# Designing a minibinder against a DUF6318 family protein

The binder covers a patch where short helical stretches meet two loops. One loop presents a histidine, a lysine and a threonine, with an arginine just beyond them, and the other an aspartate, a proline and a further arginine. The target is a DUF6318 family protein from Janibacter hoylei, possibly just one domain of it.

Target sequence: MTVAVALTACAEDTSTAGGSDPTSTAVSSESGSTSSSPSASGSSTSDAIVVDTGNMLPPVAGHKTRSGAETFAHHYVDVLGRAGESGDTTTLESLGASDCTACDDAVAQIDADHSKGQTLSTNPYTITEVKATGDPRASVEVTLDVKVKAHERVDSSGKTVESVDAESQTVTAQLEWSDGWEMKAWTVS

Starting binder, 64 residues: QYESIDDKGYELMEKYGFTDIEENEKIFEEFYKMLYKSGKEFSYREIVKLFEELVKIFKKKKNQ

Predicted starting complex, target first:
Amino acid sequence: MTVAVALTACAEDTSTAGGSDPTSTAVSSESGSTSSSPSASGSSTSDAIVVDTGNMLPPVAGHKTRSGAETFAHHYVDVLGRAGESGDTTTLESLGASDCTACDDAVAQIDADHSKGQTLSTNPYTITEVKATGDPRASVEVTLDVKVKAHERVDSSGKTVESVDAESQTVTAQLEWSDGWEMKAWTVS
Amino acid sequence: QYESIDDKGYELMEKYGFTDIEENEKIFEEFYKMLYKSGKEFSYREIVKLFEELVKIFKKKKNQ
């Protein structure tokens, strides 16, 4: 069901997706703010507050707005890729609602691979578009266009266990606000 | 207890007739862009005042 773990399921997504093209690094530019340099960091579409904060939730993702939901969903995919690369699913698990089956499946797949000493050679995800719809005070659907870079699953000695071809995917995420955003569900097509 | 900034923002936008979600999102986007570019810390009361002033500016533009 989940394309983020399709690399671990060998891209056997059943109904809506037809592809398995892994690509990506999910990196957002950092806003610079210095007192003596007039930094021109303001070129914007939903604004360049999206910075690469590692596993920490970006500040914009804390807003009950569509932009906050977009930033949260972007962050979820970034954390997913980092978890695949590191084998550490702690942060990823914290972002999903307790009843999010896709979230649980992603954590379980990464944990299963890691128990065999296997991780992704890189974070393969690059998000190229993010669009939220719906009312943030109720629920929001976020559609993400994700390029999945060609990458490998490697064992603990660094040897290739599986090569994964690049692909493009669309992720549709369902988010709800419950004292912060939570991932309630997501699918890949 | 104070409402969250976001819930207060929705309340203020409704007060000035902005109830369409697309309009709400545009105003929030401009507001947070302004706050983050400023680099300053604001109290809750200052934030509410700044938000309301921005909403008034949007209202004036819409009426023109």

All structures and outcomes here are computed rather than measured, with each effect judged by comparing predicted interfaces.

At the start, the binder's first helix meets target H63, K64 and R137 through D6, D7 and Y10. Its second helix runs from I21, beside target R66 and P136, past T65 and H63 to Y36, beside target I49 and V60. Each design is compared with the parent, meaning the best design so far, and every change is to the binder.

Design 1. I21R+F28L+Y36W alters three places along the second helix. I21 packs against target R66 and P136, F28 rests on target T65, and Y36 touches target I49 and V60 while hydrogen bonding to H63. The modelled interface deteriorates sharply, and no reliable placement of the binder emerges. An arginine near target R66 could be repelled, and tryptophan lacks the tyrosine hydroxyl, but the changes cannot be judged separately.

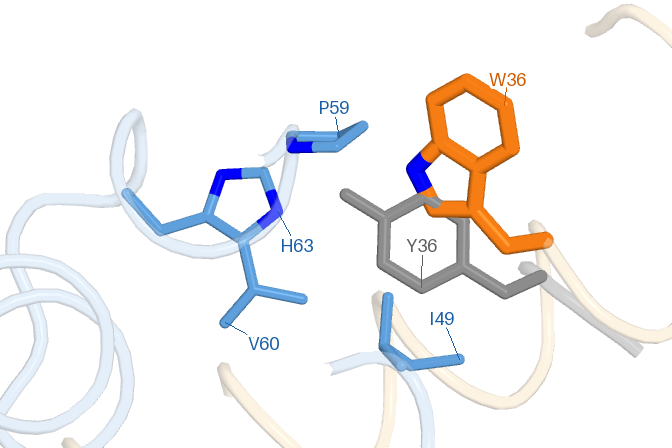
Y36W is overlaid on the parent's pose near target I49, P59, V60 and H63, with the old side chain gray, the new one orange and target residues blue. In every panel, a dashed line is a polar contact in that particular model; the text counts only contacts that most of the models share.

Design 2. E22W+Y36M replaces the glutamate that forms a salt bridge with target R66 and the tyrosine that bonds to target H63. The result is a large deterioration, with the binder's position left uncertain. Tryptophan has no charge to offer the arginine and methionine is a poor hydrogen-bond partner, so either could be responsible.

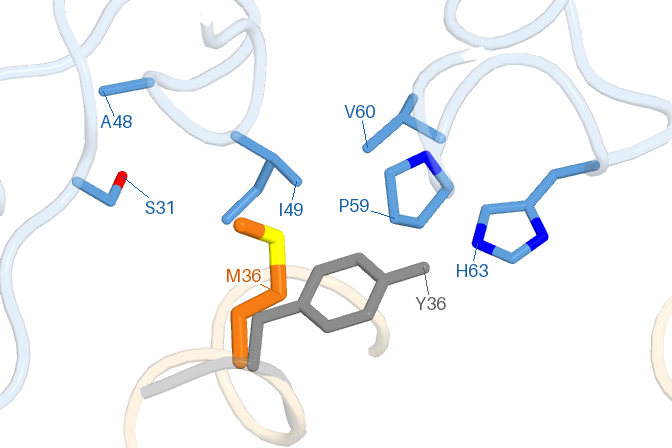
Y36M is overlaid on the parent's pose near target I49, P59, V60 and H63.

Design 3. In E29I+Y32K, the outgoing E29 only grazes target S46, while Y32 lies against target H63. The modelled interface deteriorates badly and has no dependable pose. Swapping an aromatic ring for a flexible cation near target K64 may be costly, though the isoleucine could also contribute.

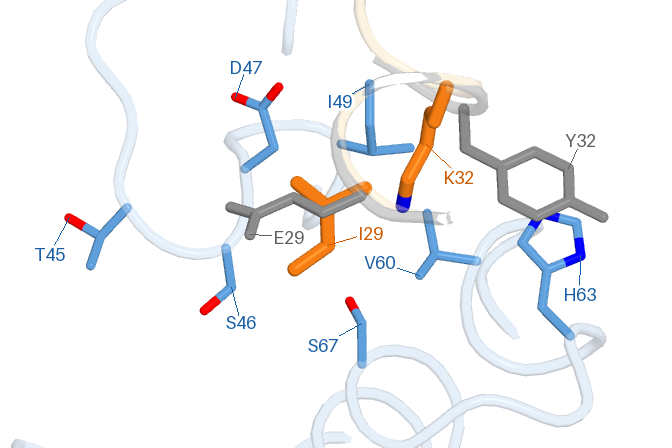
Y32K and E29I are overlaid on the parent's pose near target S46, I49, V60, H63 and S67.

Design 4. E25A+Y32E+Y36W changes both tyrosines around target H63, along with E25, which lies against target T65 and R66 and hydrogen bonds to the R66 backbone. Deterioration is severe, and the prediction cannot place the binder with confidence. Alanine cannot make that side-chain bond, and the histidine's neighbours change at the same time, leaving several plausible causes.

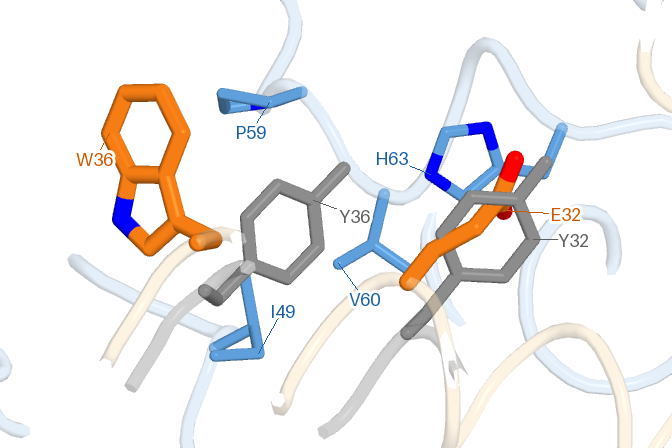
Y36W and Y32E are overlaid on the parent's pose near target I49, P59, V60 and H63.

Design 5. D6Q+K33Y involves one residue in the interface and one outside it. D6 sits against target H63 and K64 and bonds to the K64 backbone, whereas K33 has no persistent contact. The modelled interface deteriorates greatly, and the binder adopts a different pose. Q6 keeps the old contacts, adds a bond to the backbone of target G62 and reaches target W177, while Y33 makes no lasting contact. These contacts do not explain the loss, a reminder that touching more of the target need not help.

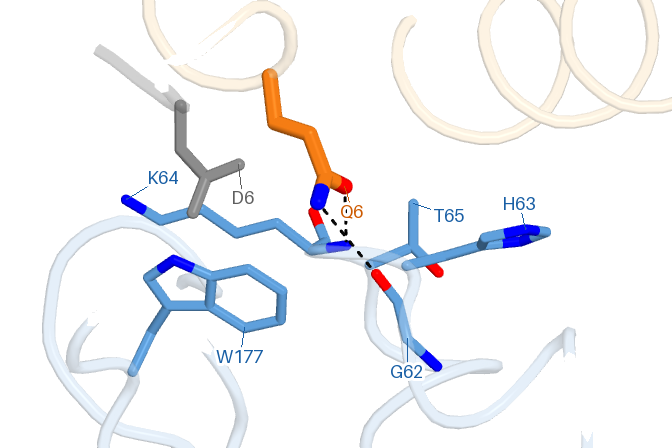
D6Q is shown with target G62, H63, K64, T65 and W177.

Design 6. D7G+E25I replaces the salt-bridge partner of target K64 and the residue bonded to the backbone of target R66. Here the modelled interface deteriorates steeply, with no trustworthy pose. Neither new residue can make those polar interactions, and glycine may also loosen the first helix.

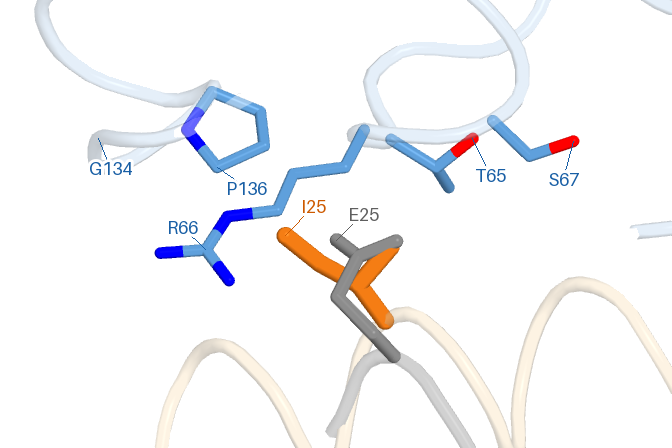
E25I is overlaid on the parent's pose near target T65, R66, S67, G134 and P136.

Design 7. E22D+F28M shortens the acid paired with target R66 and exchanges the ring on target T65 for a flexible side chain. The modelled interface improves, and this becomes the parent. D22 keeps the salt bridge and M28 still rests on T65. The binder shifts, so that I21 trades target R66 for D135 and E25 trades target T65 for P136. It may now sit more comfortably against the second loop, but neither change can take the credit alone.

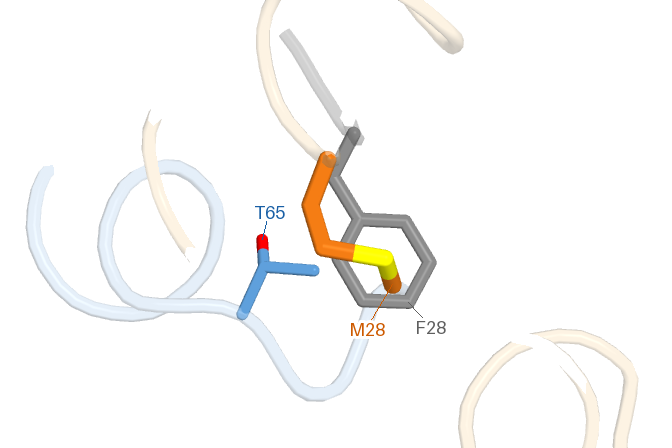
F28M is shown with target T65.

Design 8. E25Q removes the charge from the residue that now touches target R66 and P136 and bonds to the R66 backbone. The modelled interface is essentially unchanged, so the parent keeps E25. Q25 makes the same contacts. An amide oxygen can accept a backbone hydrogen bond much as a carboxylate does, which suggests that reach and hydrogen bonding matter more here than charge.

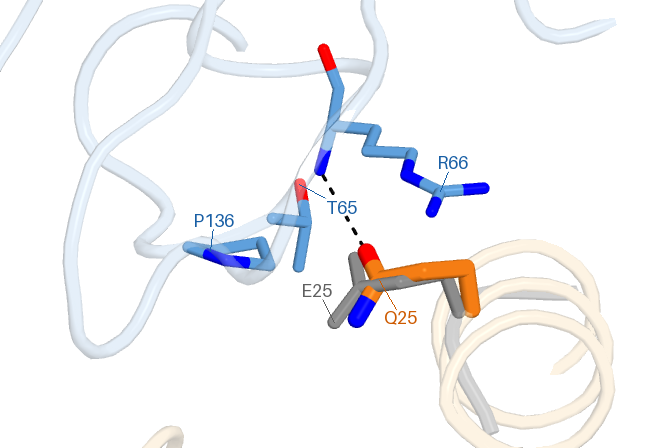
E25Q is shown with target T65, R66 and P136, with the parent overlaid on the new pose.

Design 9. D6S+E25L+Y32F changes the residues bonded to the backbones of target K64 and R66, plus the tyrosine against target H63. A large deterioration follows, and the binder has no well-defined position. Leucine cannot accept a hydrogen bond through its side chain, serine may be too short, and phenylalanine drops a hydroxyl. Their individual effects are unresolved.

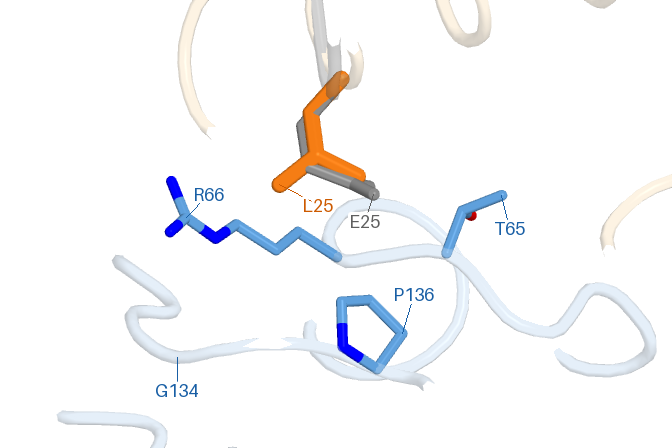
E25L is overlaid on the parent's pose near target T65, R66, G134 and P136.

Design 10. I21V trims one carbon from the side chain lying against target D135 and P136. The modelled interface holds about level, and the change is not kept. V21 still touches D135 but no longer P136, so that particular contact appears dispensable.

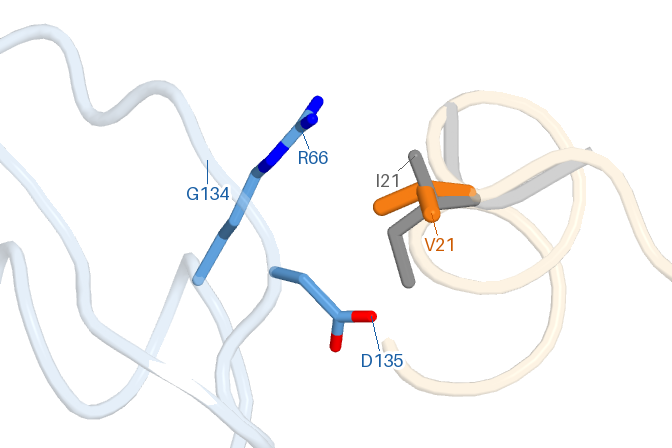
I21V is shown with target R66, G134 and D135, with the parent overlaid on the new pose.

Design 11. N24Q lengthens an amide that has no persistent contact with the target. The modelled interface improves, making this the new parent. Q24 hydrogen bonds to target R137. The extra methylene probably brings the amide within reach of the arginine, and since nothing else is changed, the gain belongs to this substitution.

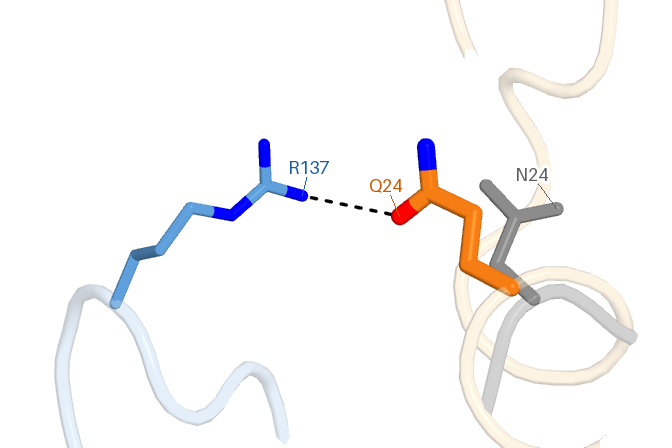
N24Q is shown with target R137.

Design 12. D22Y puts an aromatic ring in place of the acid paired with target R66. The modelled interface deteriorates dramatically. Y22 makes only glancing contact with R66, and the salt bridge is gone. The position probably needs a negative charge, which fits both aspartate and glutamate serving here and the poor showing of the design containing W22.

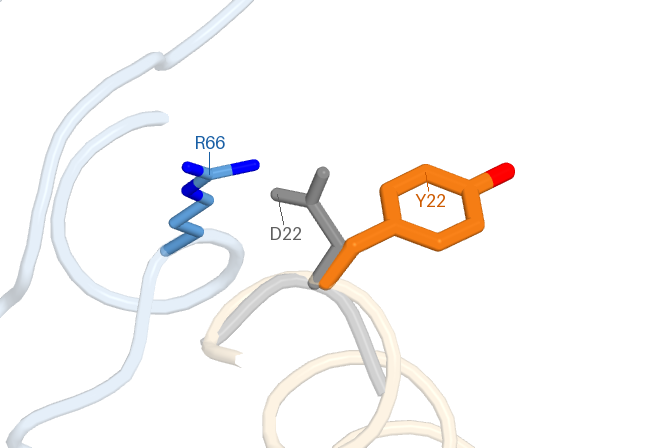
D22Y is shown with target R66, with the parent overlaid on the new pose.

Design 13. E25I, this time alone, replaces a side chain that in the current parent touches target T65, R66 and P136 and bonds to the R66 backbone. The deterioration is large. I25 still lies against R66 and P136 but loses the bond and the T65 contact. The binder shifts, and E29 moves in to touch T65 and bond to the backbones of target R66 and S67, without making up the loss. Position 25 seems to need a hydrogen-bond acceptor, consistent with glutamine being tolerated and with the designs carrying alanine or leucine there faring badly.

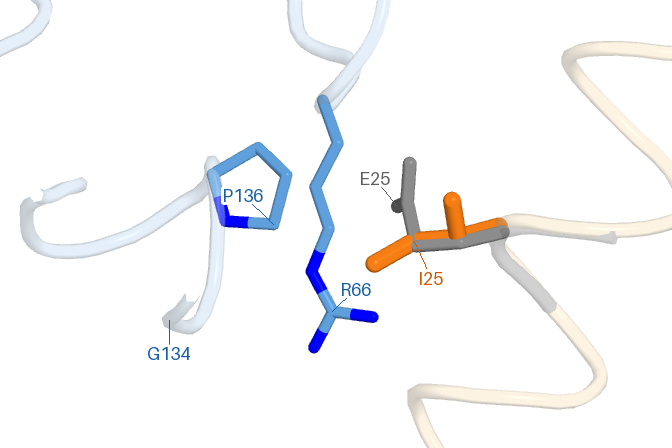
E25I is shown with target R66, G134 and P136, with the parent overlaid on the new pose.

Design 14. Y2P+I21V+E29D combines changes to loop residue Y2 and helical E29, neither in lasting contact with the target, with the trimming of I21, which touches target D135 and P136. The modelled interface improves, and all three changes pass into the new parent. The pose shifts, D29 hydrogen bonds to target S67, V21 touches only D135, and P2 stays out of contact. Since I21V was neutral earlier, the new bond is an appealing explanation, but no design separates E29D from Y2P.

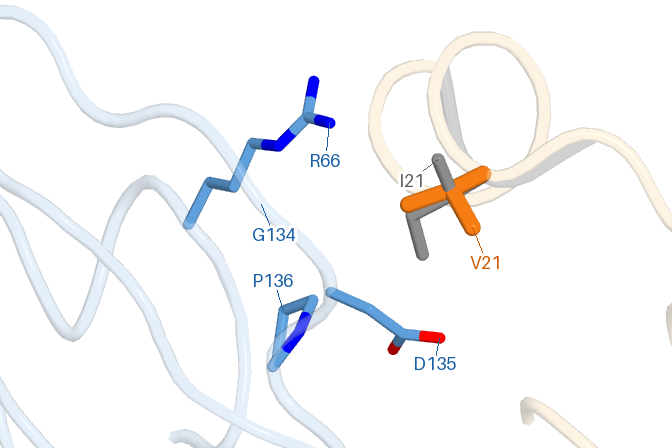
I21V is shown with target R66, G134, D135 and P136, with the parent overlaid on the new pose.

Design 15. E14Y+M28W+L35F introduces three aromatic side chains. In this parent, E14 forms a salt bridge with target R137, M28 rests on target T65, and L35 has no regular contact. The modelled interface deteriorates heavily. Y14 loses hold of the target, W28 remains on T65, and F35 adds no contact. In the shifted pose, D6 and Y32 gain hydrogen bonds to target H63 and Y36 reaches target P59. The lost salt bridge or the bulk of tryptophan may outweigh those additions.

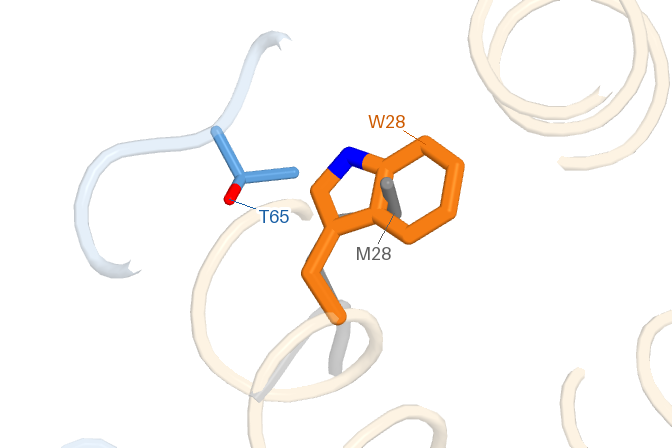
M28W is shown with target T65.

Design 16. Q24R+Y36R+Y44S replaces the glutamine bonded to target R137, the tyrosine that touches target V60 and bonds to H63, and a third-helix tyrosine with no persistent contact. The modelled interface deteriorates, and the pose shifts. R24 forms a salt bridge with target D135 but also sits close to the like charge of R137, while R36 and S44 make no lasting contact. Repulsion and the loss of the Y36 contacts are both plausible causes.

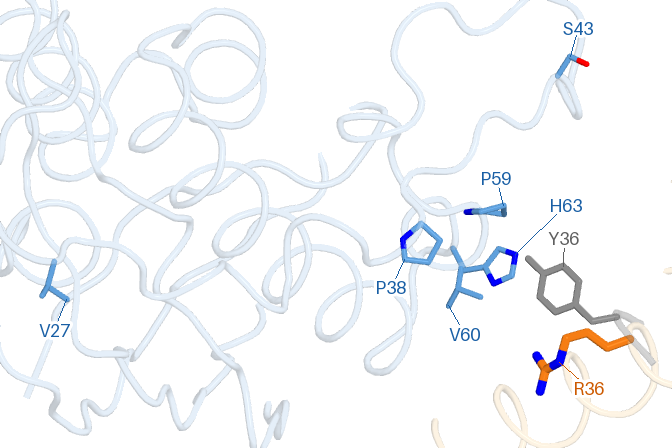
Y36R is shown with target residues including P59, V60 and H63.

The best design overall is design 14, which carries Y2P+I21V+E22D+N24Q+F28M+E29D relative to the start. Its modelled interface is greatly improved over the starting one and is predicted with confidence.

Final binder: QPESIDDKGYELMEKYGFTDVDEQEKIMDEFYKMLYKSGKEFSYREIVKLFEELVKIFKKKKNQ

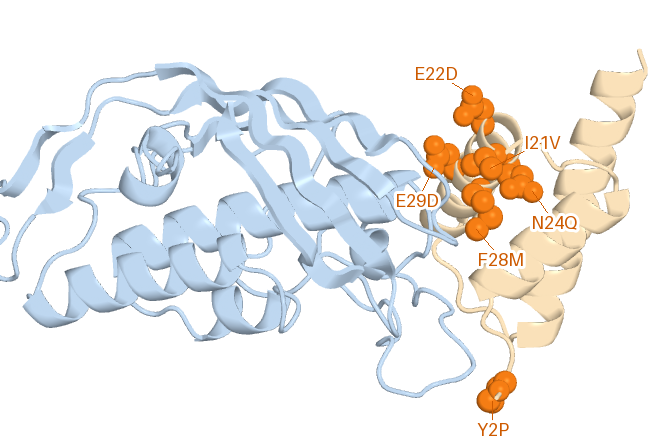
The whole final complex is shown with the target pale blue, the binder pale orange and the side chains that differ from the start as orange spheres.

For this target, the predictions favor a binder that meets the exposed basic residues with acids and amides and hydrogen bonds to the exposed backbone. The clearest evidence comes from single changes. Binder position 22 wants an acid for target R66, position 25 wants glutamate or glutamine for the R66 backbone, and position 24 does better with glutamine than asparagine for reaching target R137. Position 21 accepts either isoleucine or valine beside target D135.

The remaining preferences are less certain, because they rest on combined changes or on contacts alone. The favored arrangement has binder D6 and Y10 bonded to the backbone of target K64, D7 paired with its side chain, E14 paired with target R137, M28 on target T65, and D29 bonded to target S67. Binder Y32 and Y36 flank target H63, and every design that replaces either one deteriorates.

The predictions argue against swapping the polar anchors at 22 and 25 for hydrophobic or aromatic side chains. More tentatively, they discourage positive charge beside the target's arginines and extra bulk at 28. Added contacts are no guarantee of a better modelled interface, especially when an existing salt bridge or backbone hydrogen bond is lost along the way.